The starting design is an antibody Fv directed at a bacterial NIPSNAP domain-containing protein.

Target sequence: MNSEIWNPAPFMKPMGGDQALGGVYEMRTYTYEPGSIPELLKRWESSLPEREKHSPLAAGMFTEFGGLNRWMHIWPYKDLNHRAEIRERKIEGWPSGAPGRVSQENKIMVPASFSPMH

Starting design: VH: QVQLQESGAELVRPGASVKLSCKASGYTSYYYPFNWVKQRPGQGLEWIGNIRPSNGKTNYNQKFKDKATLTVDKSSNTAYIQLSSPTSEDSAVYYCTRLYRGVYYWGQGTTLTVSA VL: DIQLTQSPALMSASPGEKVTMTCSASSSVYSVYWYQQKPRSSPKPWIYLNPYLASGVPARFSGSGSGTSYSLTISSMEAEDAATYYCQQDLSKTSTFGGGTKLELK

This is the structural model for those sequences.
Amino acid sequence: MNSEIWNPAPFMKPMGGDQALGGVYEMRTYTYEPGSIPELLKRWESSLPEREKHSPLAAGMFTEFGGLNRWMHIWPYKDLNHRAEIRERKIEGWPSGAPGRVSQENKIMVPASFSPMH
Amino acid sequence: QVQLQESGAELVRPGASVKLSCKASGYTSYYYPFNWVKQRPGQGLEWIGNIRPSNGKTNYNQKFKDKATLTVDKSSNTAYIQLSSPTSEDSAVYYCTRLYRGVYYWGQGTTLTVSA
Amino acid sequence: DIQLTQSPALMSASPGEKVTMTCSASSSVYSVYWYQQKPRSSPKPWIYLNPYLASGVPARFSGSGSGTSYSLTISSMEAEDAATYYCQQDLSKTSTFGGGTKLELK
């Protein structure tokens, strides 16, 4: 069993409340070279408002401990067709990446019926 | 929870300087522009322009470029609209709006009456 | 600037009728926002990022369309739906609103 501690990005609103934003959620997790996360967060903060004109960000978090320089973010979509449409769009300042990306992992998730995200 | 609180109703004479405000709370970023929208009685919505708090950059509807001046006080998270040489044509409700999580939130509106 | 033209400007519907109003853009946009406004009230977010319903909006409302043509539909008119509906686009550095569709109860 593995445990990890994730910190919300500085530009994230505190989590909680009603967040029923879609039928599916995509979780994207990136690993970066050491030292890259602070610059990545700055780039995200400046670019996120334009991206949110297309679909909302459900969560954005990064690792603080353990030497793993990881960035995780979650996007709601109505369904996978909607995701495909959004991801084909040309958005000013997006994608908002930084140099030093090592790897990424993507997961498609469906919220549980009792989740505030359903 | 994000909120936009606009200044109170104003009654001014033609030509008198007028400056309306919109204070935001609950935003954790200075990159979300404040937008201003005008609505005359019985008429539709007109976008006036916006201003980005992080750098003060403005974009204006050409119709309002010589009428409205947008400023922002970053430290108080408050946006301002100043109307030059107000006339009866400027009598309207003025709204501020800001994007948050895909939704534009609206202030309650400020009624400006320009009366001779 | 991208112009938005709403049609019709004025319409009436009886309780139970299906209502459809349109918002046409002068050039392609990725999505539109819809607002409901009643007299002496501020506009309320109604449909955002077409087709999402804003919080508290009844399921009888839906948004559709893409590119230059968008629609708001009420599957079954209710008295409380009488209001003016505006569409908005926010594709570039500027934003525009449509002229509105006033929906009256017949």
């Amino acid at each position: 069993m593995n445990s990890e501690i994730w910190n919300p990005a500085p530009f994230m609103k505190p989590m909680g409340g009603d967040q029923a934003l879609g039928g599916v959620y995509e979780m994207r997790t990136y690993t970066y070279e050491p030292g890259s996360i602070p610059e990545l967060l700055k780039r995200w903060e400046s670019s996120l408002p334009e991206r949110e004109k297309h679909s909302p960000l459900a969560a954005g978090m990064f690792t603080e401990f353990g030497g793993l320089n990881r960035w995780m973010h979650i996007w709601p979509y109505k369904d996978l067709n909607h995701r495909a449409e959004i991801r084909e769009r040309k958005i000013e300042g997006w994608p908002s990446g930084a140099p030093g990306r090592v790897s990424q992992e993507n997961k498609i998730m469906v919220p549980a019926s009792f989740s505030p995200m359903h | 929870q994000v909120q936009l609180q606009e200044s109170g109703a104003e009654l001014v004479r033609p030509g008198a300087s007028v400056k309306l405000s919109c204070k935001a709370s609950g935003y954790t970023s200075y990159y979300y522009p404040f937008n201003w929208v005008k609505q005359r009685p019985g008429q539709g919505l007109e976008w006036i322009g916006n201003i980005r708090p992080s750098n003060g950059k403005t974009n204006y509807n050409q119709k309002f470029k010589d009428k409205a001046t947008l400023t922002v006080d970053k430290s108080s998270n408050t946006a301002y609209i100043q109307l030059s040489s107000p006339t009866s044509e400027d009598s309207a409700v003025y709204y501020c709006t800001r994007l948050y999580r895909g939704v534009y939130y609206w202030g309650q509106g400020t009624t400006l009456t320009v009366s001779a | 600037d991208i112009q938005l033209t709403q049609s019709p400007a004025l319409m009436s519907a009886s309780p139970g009728e299906k209502v459809t109003m349109t918002c046409s853009a002068s050039s392609s946009v990725y999505s539109v926002y819809w607002y409901q406004q009643k007299p002496r009230s501020s506009p309320k977010p109604w449909i955002y990022l077409n087709p999402y319903l804003a919080s508290g909006v009844p399921a009888r409302f839906s948004g559709s369309g893409s590119g230059t043509s968008y629609s708001l539909t009420i599957s079954s008119m209710e008295a409380e739906d009488a209001a003016t509906y505006y569409c908005q686009q926010d594709l570039s550095k500027t934003s525009t609103f449509g002229g509105g569709t006033k929906l009256e109860l017949k």

All structures and outcomes here come from a prediction model rather than from measurement, and real binding may differ. Numbering is sequential along each chain. Binder residues are marked VH or VL, and unmarked residues belong to the target.

At the start, VH Ser29, VH Tyr31 and VH Tyr32 of CDR-H1 lie along a helical stretch of the target that includes Glu45, Ser46, Pro49 and Glu52. In CDR-H3, VH Leu99 rests against Glu52 and Lys53, while VH Tyr100 reaches Lys13 in a target loop. VL Tyr30, VL Leu49 and VL Asp90 gather around Lys53, His54 and Ser55, with VL Tyr30 also meeting Arg89. VL Tyr52 leans on His82.

## Variant 1: VH Y100R

What happens when arginine replaces VH Tyr100 in CDR-H3?

Result: VH Y100R is predicted to boost binding, and this variant becomes the parent, the design on which further substitutions are made. The tyrosine lies against Lys13, whereas the arginine hydrogen-bonds to the backbone of Met12 and Pro14. A long side chain rich in hydrogen-bond donors probably suits the exposed carbonyls of this loop, outweighing the lost contact between VH Tyr31 and Pro49.

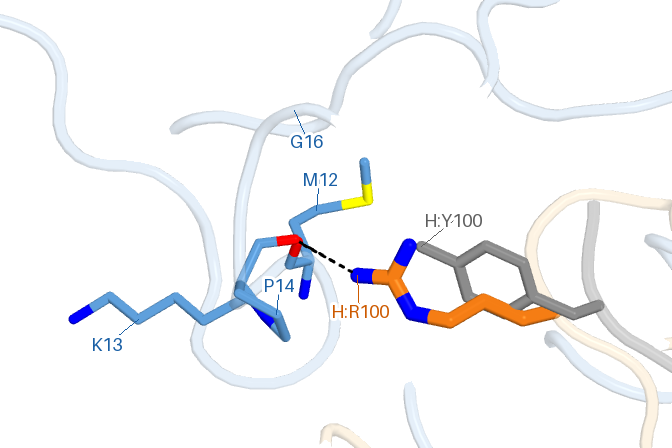
VH Y100R is shown near Met12, Lys13 and Pro14, with the old side chain gray, the new one orange and target residues blue. Only one of the repeated predictions is pictured each time, with dashes for its possible hydrogen bonds; the text goes by what most predictions agree on, which may be fewer bonds.

## Variant 2: VL L49W and P51W

How does the design respond to tryptophans in place of VL Leu49 and VL Pro51 in CDR-L2?

Result: Predicted binding is essentially unchanged, and the parent stays. VL Trp49 keeps the leucine's contacts with His54 and Ser55, adds Pro56, and bonds to the backbone of Glu52 and Lys53. Where the proline only grazes Lys78, VL Trp51 sits against Leu21, Lys78 and His82. However, VH Thr28 and VH Arg100 lose their bonds to Pro10 and Pro14, respectively, so losses on one chain may cancel gains on the other.

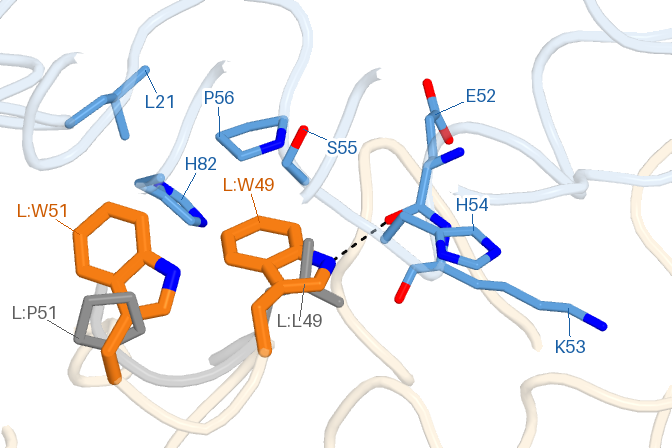
VL L49W and P51W are shown with target Leu21, Glu52 through Pro56, and His82.

## Variant 3: VH S29Y and VL D90E

What follows from enlarging VH Ser29 to tyrosine and VL Asp90, in CDR-L3, to glutamate?

Result: The variant is predicted to bind worse and is dropped. The serine hydrogen-bonds to Glu45, which the tyrosine abandons for Phe11, and neighbouring VH Thr28 loses its bond to Pro10. VL Glu90 forms a salt bridge with Lys53 in place of a backbone hydrogen bond. Either substitution could be responsible.

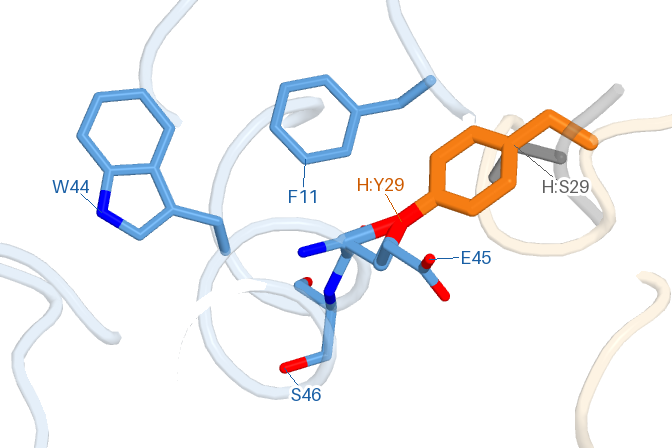
VH S29Y appears beside target Phe11, Trp44, Glu45 and Ser46.

## Variant 4: VH N55D and L99M

What is the effect of aspartate at VH Asn55 in CDR-H2, together with methionine at VH Leu99?

Result: The modelled interface improves, and both substitutions enter the parent. VH Met99 lies against Glu52 and Lys53, where the previous parent's leucine meets only Glu52. VH position 55 has no lasting target contact before or after, and VH Arg101 loses bonds to the backbone of Pro14 and Gly16. Flexible methionine may fit the helix more easily than branched leucine, but neither substitution can be credited alone.

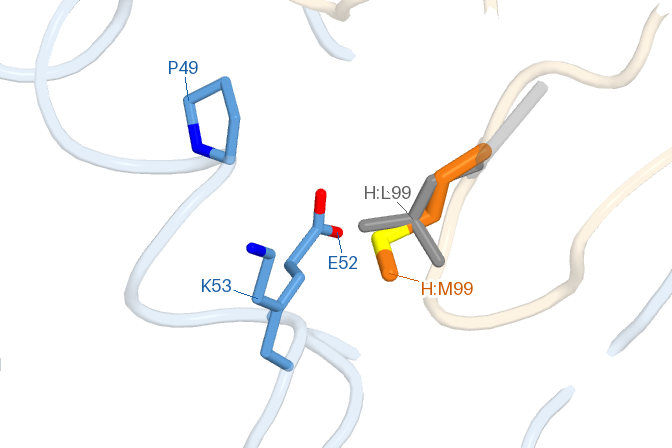
VH L99M is shown with target Pro49, Glu52 and Lys53.

## Variant 5: VH R100I

How does hydrophobic isoleucine compare with arginine at VH position 100?

Result: VH R100I is predicted to diminish binding, so arginine remains. Isoleucine makes no stable contact, and the bonds to the Met12 and Pro14 backbone disappear, as does one from VH Tyr105 to Asp18. Since arginine also outperforms tyrosine, this site appears to reward hydrogen bonding to the backbone over hydrophobic bulk.

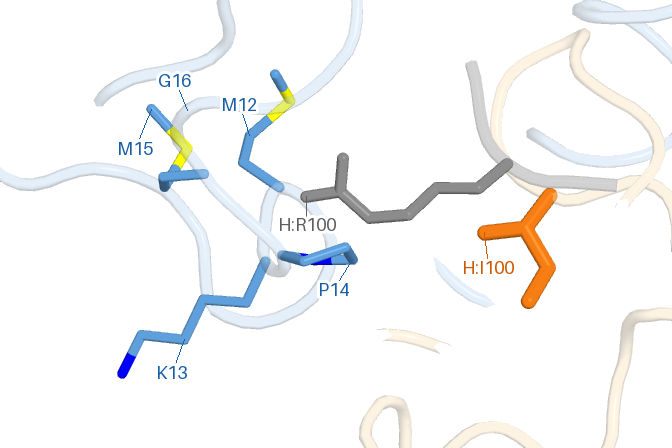
VH R100I is shown by the target loop from Met12 to Gly16.

## Variant 6: VL S31N

What does asparagine do in place of VL Ser31 in CDR-L1?

Result: Predicted binding stays about the same, and the serine is kept. It has no regular target contact in the parent, and asparagine only brushes Lys53. Swapping small polar residues at this fringe seems to matter little.

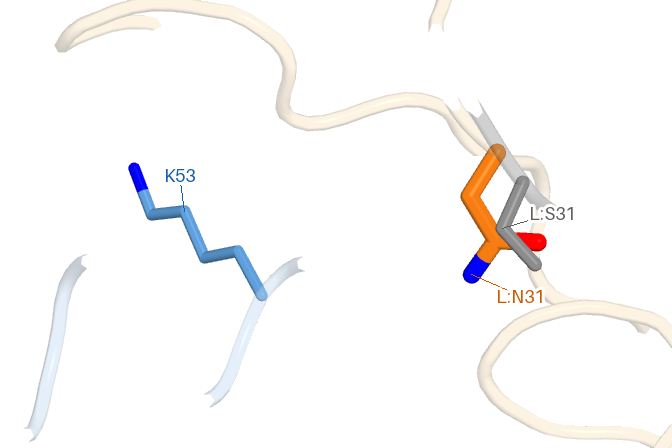
VL S31N is shown near target Lys53.

## Variant 7: VL Y52R

How does the interface fare when VL Tyr52 in CDR-L2 becomes arginine?

Result: The variant is predicted to bind about as well as the parent, which is retained. The tyrosine nestles among Leu21, Pro56, Pro76 and His82 and bonds to the Pro76 backbone. Arginine keeps that bond and the Pro56 contact, and adds a bond to the Leu21 backbone. Extra hydrogen bonding plausibly compensates for the lost ring packing.

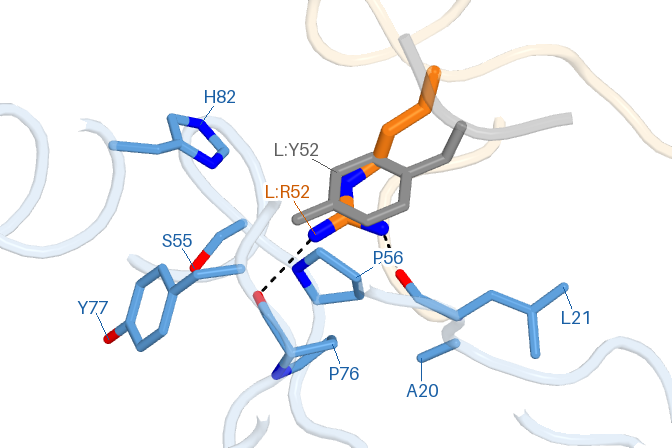
VL Y52R appears among target Leu21, Pro56, Pro76 and His82.

## Variant 8: VH S29T

What comes of adding a methyl group to VH Ser29 by making it threonine?

Result: The modelled interface neither improves nor deteriorates appreciably, and serine stays. Threonine touches and hydrogen-bonds to Glu45, which serine only skims in this parent. Such a bond may earn little if it merely replaces bonds to water.

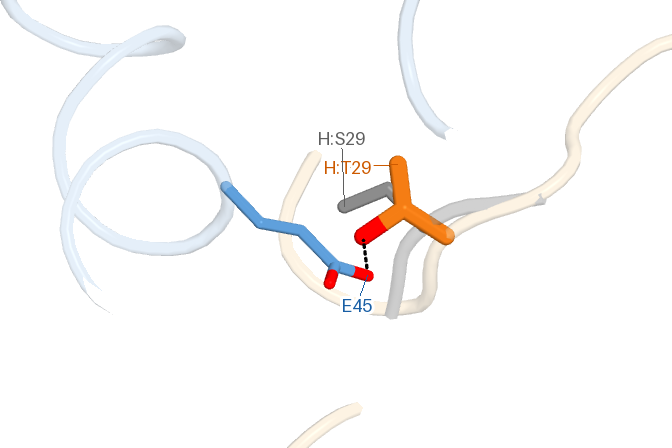
VH S29T is shown beside target Glu45.

## Variant 9: VH G26S and R101F

What happens with serine at VH Gly26 in CDR-H1 and phenylalanine at VH Arg101 in CDR-H3?

Result: Predicted binding is reduced, and neither substitution is kept. VH Arg101 links separate parts of the target, bonding to the backbone of Phe11 and Met12 while forming a salt bridge with Glu52. Phenylalanine rests on Met12 and Lys13 and has a backbone hydrogen bond with Glu52, but its ring cannot supply arginine's polar links. That is a likely cost, although VH G26S, which loses faint contact with Lys13 and Pro14, may contribute.

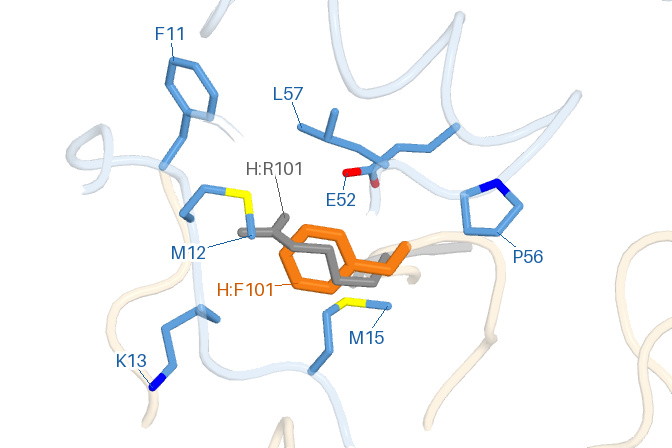
VH R101F is shown with target Phe11, Met12, Lys13 and Glu52.

## Variant 10: VH G26S and Y31L

How does VH G26S fare when paired with leucine at VH Tyr31?

Result: The modelled interface deteriorates, leaving the parent in place. The tyrosine covers Glu45 and Ser46, while leucine shifts to Phe11 and Glu45. VH Ser26 again finds no steady partner, and bonds from VH to the Pro10 and Met12 backbone are lost. Removing either the ring or glycine's flexibility could unsettle CDR-H1.

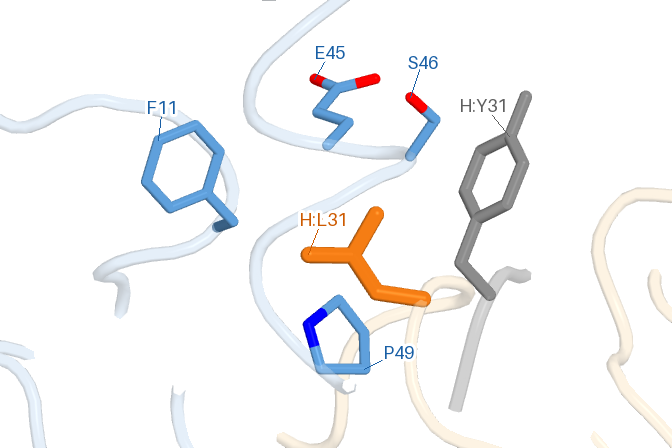
VH Y31L appears with target Phe11, Glu45, Ser46 and Pro49.

## Variant 11: VH V103K

What does a positively charged lysine do at VH Val103 in CDR-H3?

Result: VH V103K leaves predicted binding roughly level and is not adopted. Valine has no consistent target contact, whereas lysine forms a salt bridge with Asp18. VL Ser55 meanwhile loses its hydrogen bond to that aspartate, so Asp18 may simply be trading partners.

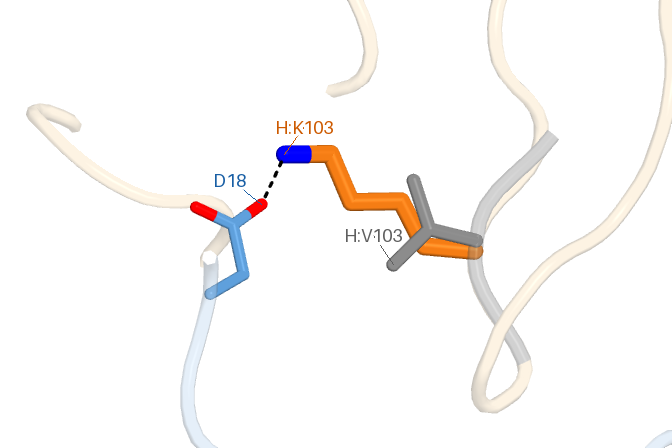
VH V103K is shown near target Asp18.

## Variant 12: VH M99Q

How does polar glutamine compare with the similarly sized VH Met99?

Result: Predicted binding is effectively unchanged, and methionine is retained. Glutamine makes only glancing contact with Glu52 and Lys53, where methionine sits closely, while VL Tyr48 gains a bond to the Ala20 backbone. Close packing here thus seems dispensable, a caution against using it to explain variant 4.

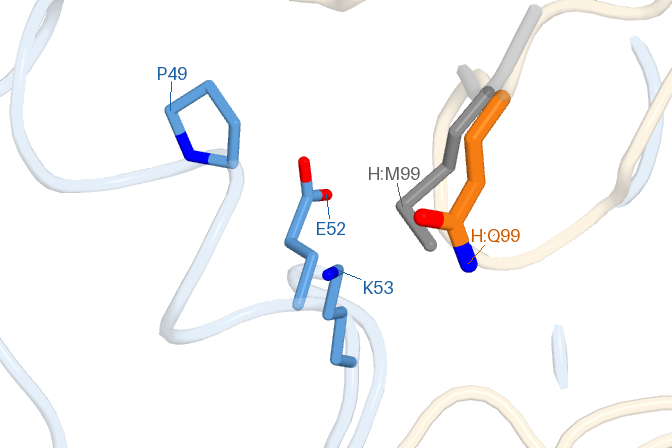
VH M99Q is shown alongside target Pro49, Glu52 and Lys53.

## Variant 13: VH R101H and VL Y52V

What follows when VH Arg101 becomes histidine and VL Tyr52 becomes valine?

Result: The pair is predicted to diminish binding and is set aside. Histidine touches Lys13 and hydrogen-bonds to Glu52, but lacks arginine's salt bridge and its bonds to Phe11 and Met12. Valine gives up the tyrosine's contacts with Leu21, Pro56, Pro76 and His82. Both replacements may be too short, and their effects cannot be separated.

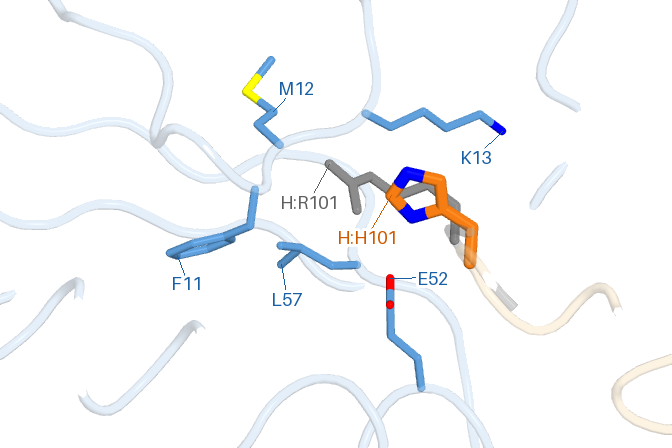
VH R101H appears near target Phe11, Met12, Lys13 and Glu52.

## Variant 14: VH T28D and R101L

What is the effect of aspartate at VH Thr28 in CDR-H1, combined with leucine at VH Arg101?

Result: This variant is predicted to bind far worse, and the parent stands. Aspartate loses the threonine's bond to the Pro10 backbone. Leucine contacts Lys13, Glu52 and Leu57, but forfeits the salt bridge and the bonds to Phe11 and Met12. VH Arg100 also lets go of Met12 and Pro14. The large drop probably reflects this broad loss of grip on the target backbone, though each substitution's share is unknown.

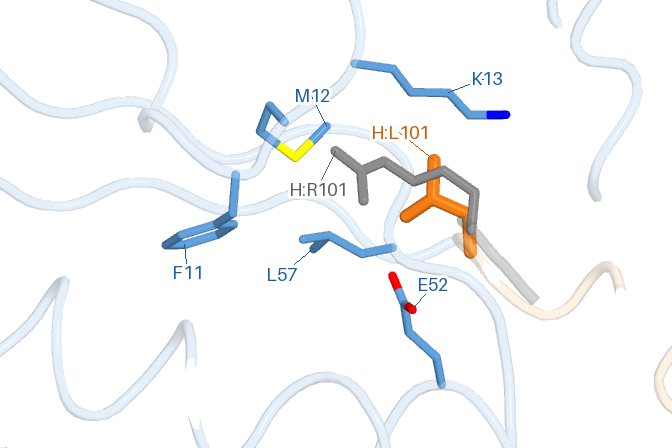
VH R101L is shown with target Phe11, Met12, Lys13, Glu52 and Leu57.

## Variant 15: VH Y31R and Y32R

How do arginines compare with VH Tyr31 and VH Tyr32 against the target's helical stretch?

Result: Predicted binding is reduced, so both tyrosines stay. VH Arg31 still meets Glu45 and Ser46, and VH Arg32 keeps Pro49 while turning a hydrogen bond with Glu52 into a salt bridge. These local contacts do not readily explain the decline. Flat rings may fit the helix better, or the loss of the bond from VH Thr28 to Pro10 may matter.

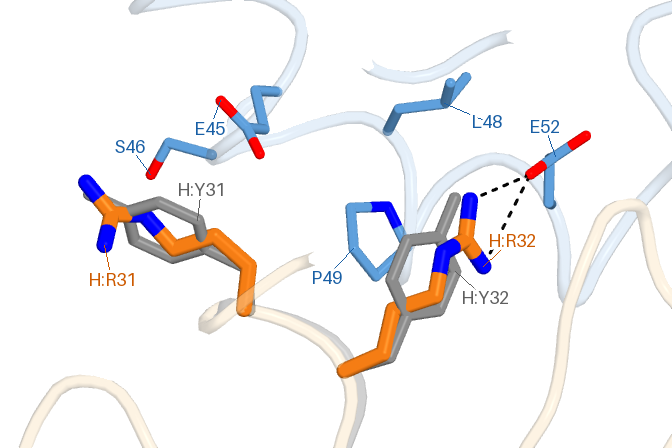
VH Y31R and Y32R are shown along target Glu45, Ser46, Pro49 and Glu52.

## Variant 16: VL P51F

What happens when phenylalanine replaces VL Pro51 in CDR-L2?

Result: VL P51F is predicted to boost binding and joins the parent. The proline has no sustained target contact, whereas the ring settles against Lys78 and His82, plausibly matching the lysine's hydrocarbon stem and the histidine's flat face. Nearby, VL Leu49 gains Pro56 and VL Tyr52 gains Ala20. Tryptophan reaches the same patch in variant 2 without a net gain, perhaps because of its greater bulk, the accompanying VL L49W or the different parent.

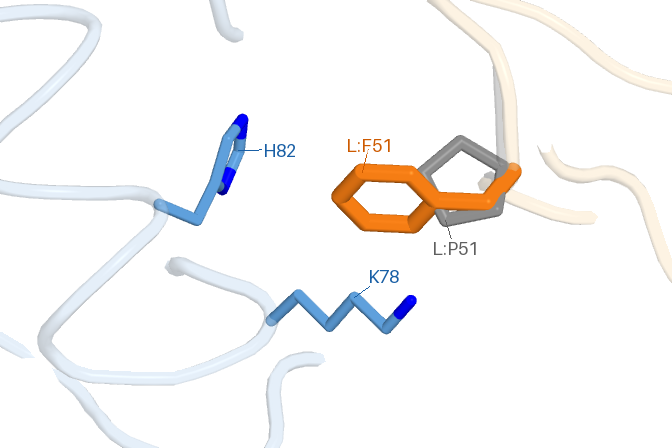
VL P51F is shown beside target Lys78 and His82.

## The final design

The best design is variant 16, which carries VH N55D, VH L99M, VH Y100R and VL P51F. It is predicted to bind far better than the starting design, and its interface is modelled with confidence.

Final design: VH: QVQLQESGAELVRPGASVKLSCKASGYTSYYYPFNWVKQRPGQGLEWIGNIRPSDGKTNYNQKFKDKATLTVDKSSNTAYIQLSSPTSEDSAVYYCTRMRRGVYYWGQGTTLTVSA VL: DIQLTQSPALMSASPGEKVTMTCSASSSVYSVYWYQQKPRSSPKPWIYLNFYLASGVPARFSGSGSGTSYSLTISSMEAEDAATYYCQQDLSKTSTFGGGTKLELK

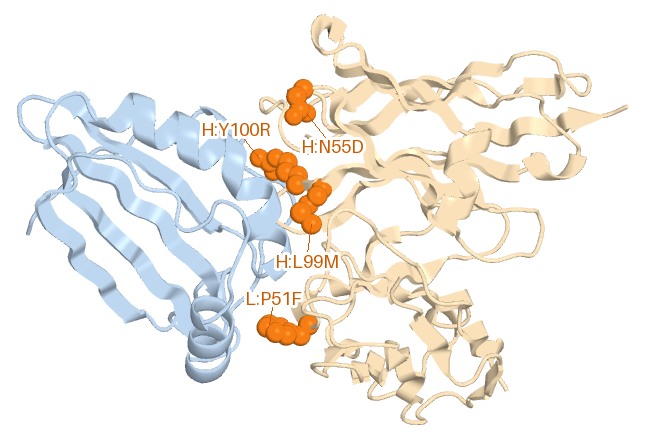
The whole final complex is shown with the target pale blue, the binder pale orange and the side chains that differ from the start as orange spheres.

## What this target wants

The predictions favor hydrogen-bond donors facing the target backbone from Pro10 to Pro14. Arginine at VH position 100 has the clearest support, outperforming both tyrosine and isoleucine. VH Arg101 also looks worth keeping: every variant that replaces it is predicted to bind worse, though each carries a second substitution. The bond from VH Thr28 to Pro10 is missing whenever predicted binding falls, but also in one neutral variant, so its loss is only a warning sign.

Elsewhere, the models favor aromatic rings. VH Tyr31 and VH Tyr32 cover the stretch from Glu45 to Glu52, and VL Phe51 covers Lys78 and His82. VL position 52 accepts tyrosine or arginine, both long enough to bond to the Pro76 backbone. VH position 99 accepts methionine or glutamine beside Glu52 and Lys53, and VH position 29 a small serine or threonine.

The predictions argue against hydrophobic replacements for the CDR-H3 arginines. On the weaker evidence of paired substitutions, they also discourage bulk at VH position 29, a short side chain at VL position 52, and replacing VH Gly26, VH Tyr31 or VH Tyr32. No variant that adds a salt bridge to Asp18, Glu52 or Lys53 improves predicted binding, so a new contact is best judged alongside those it displaces.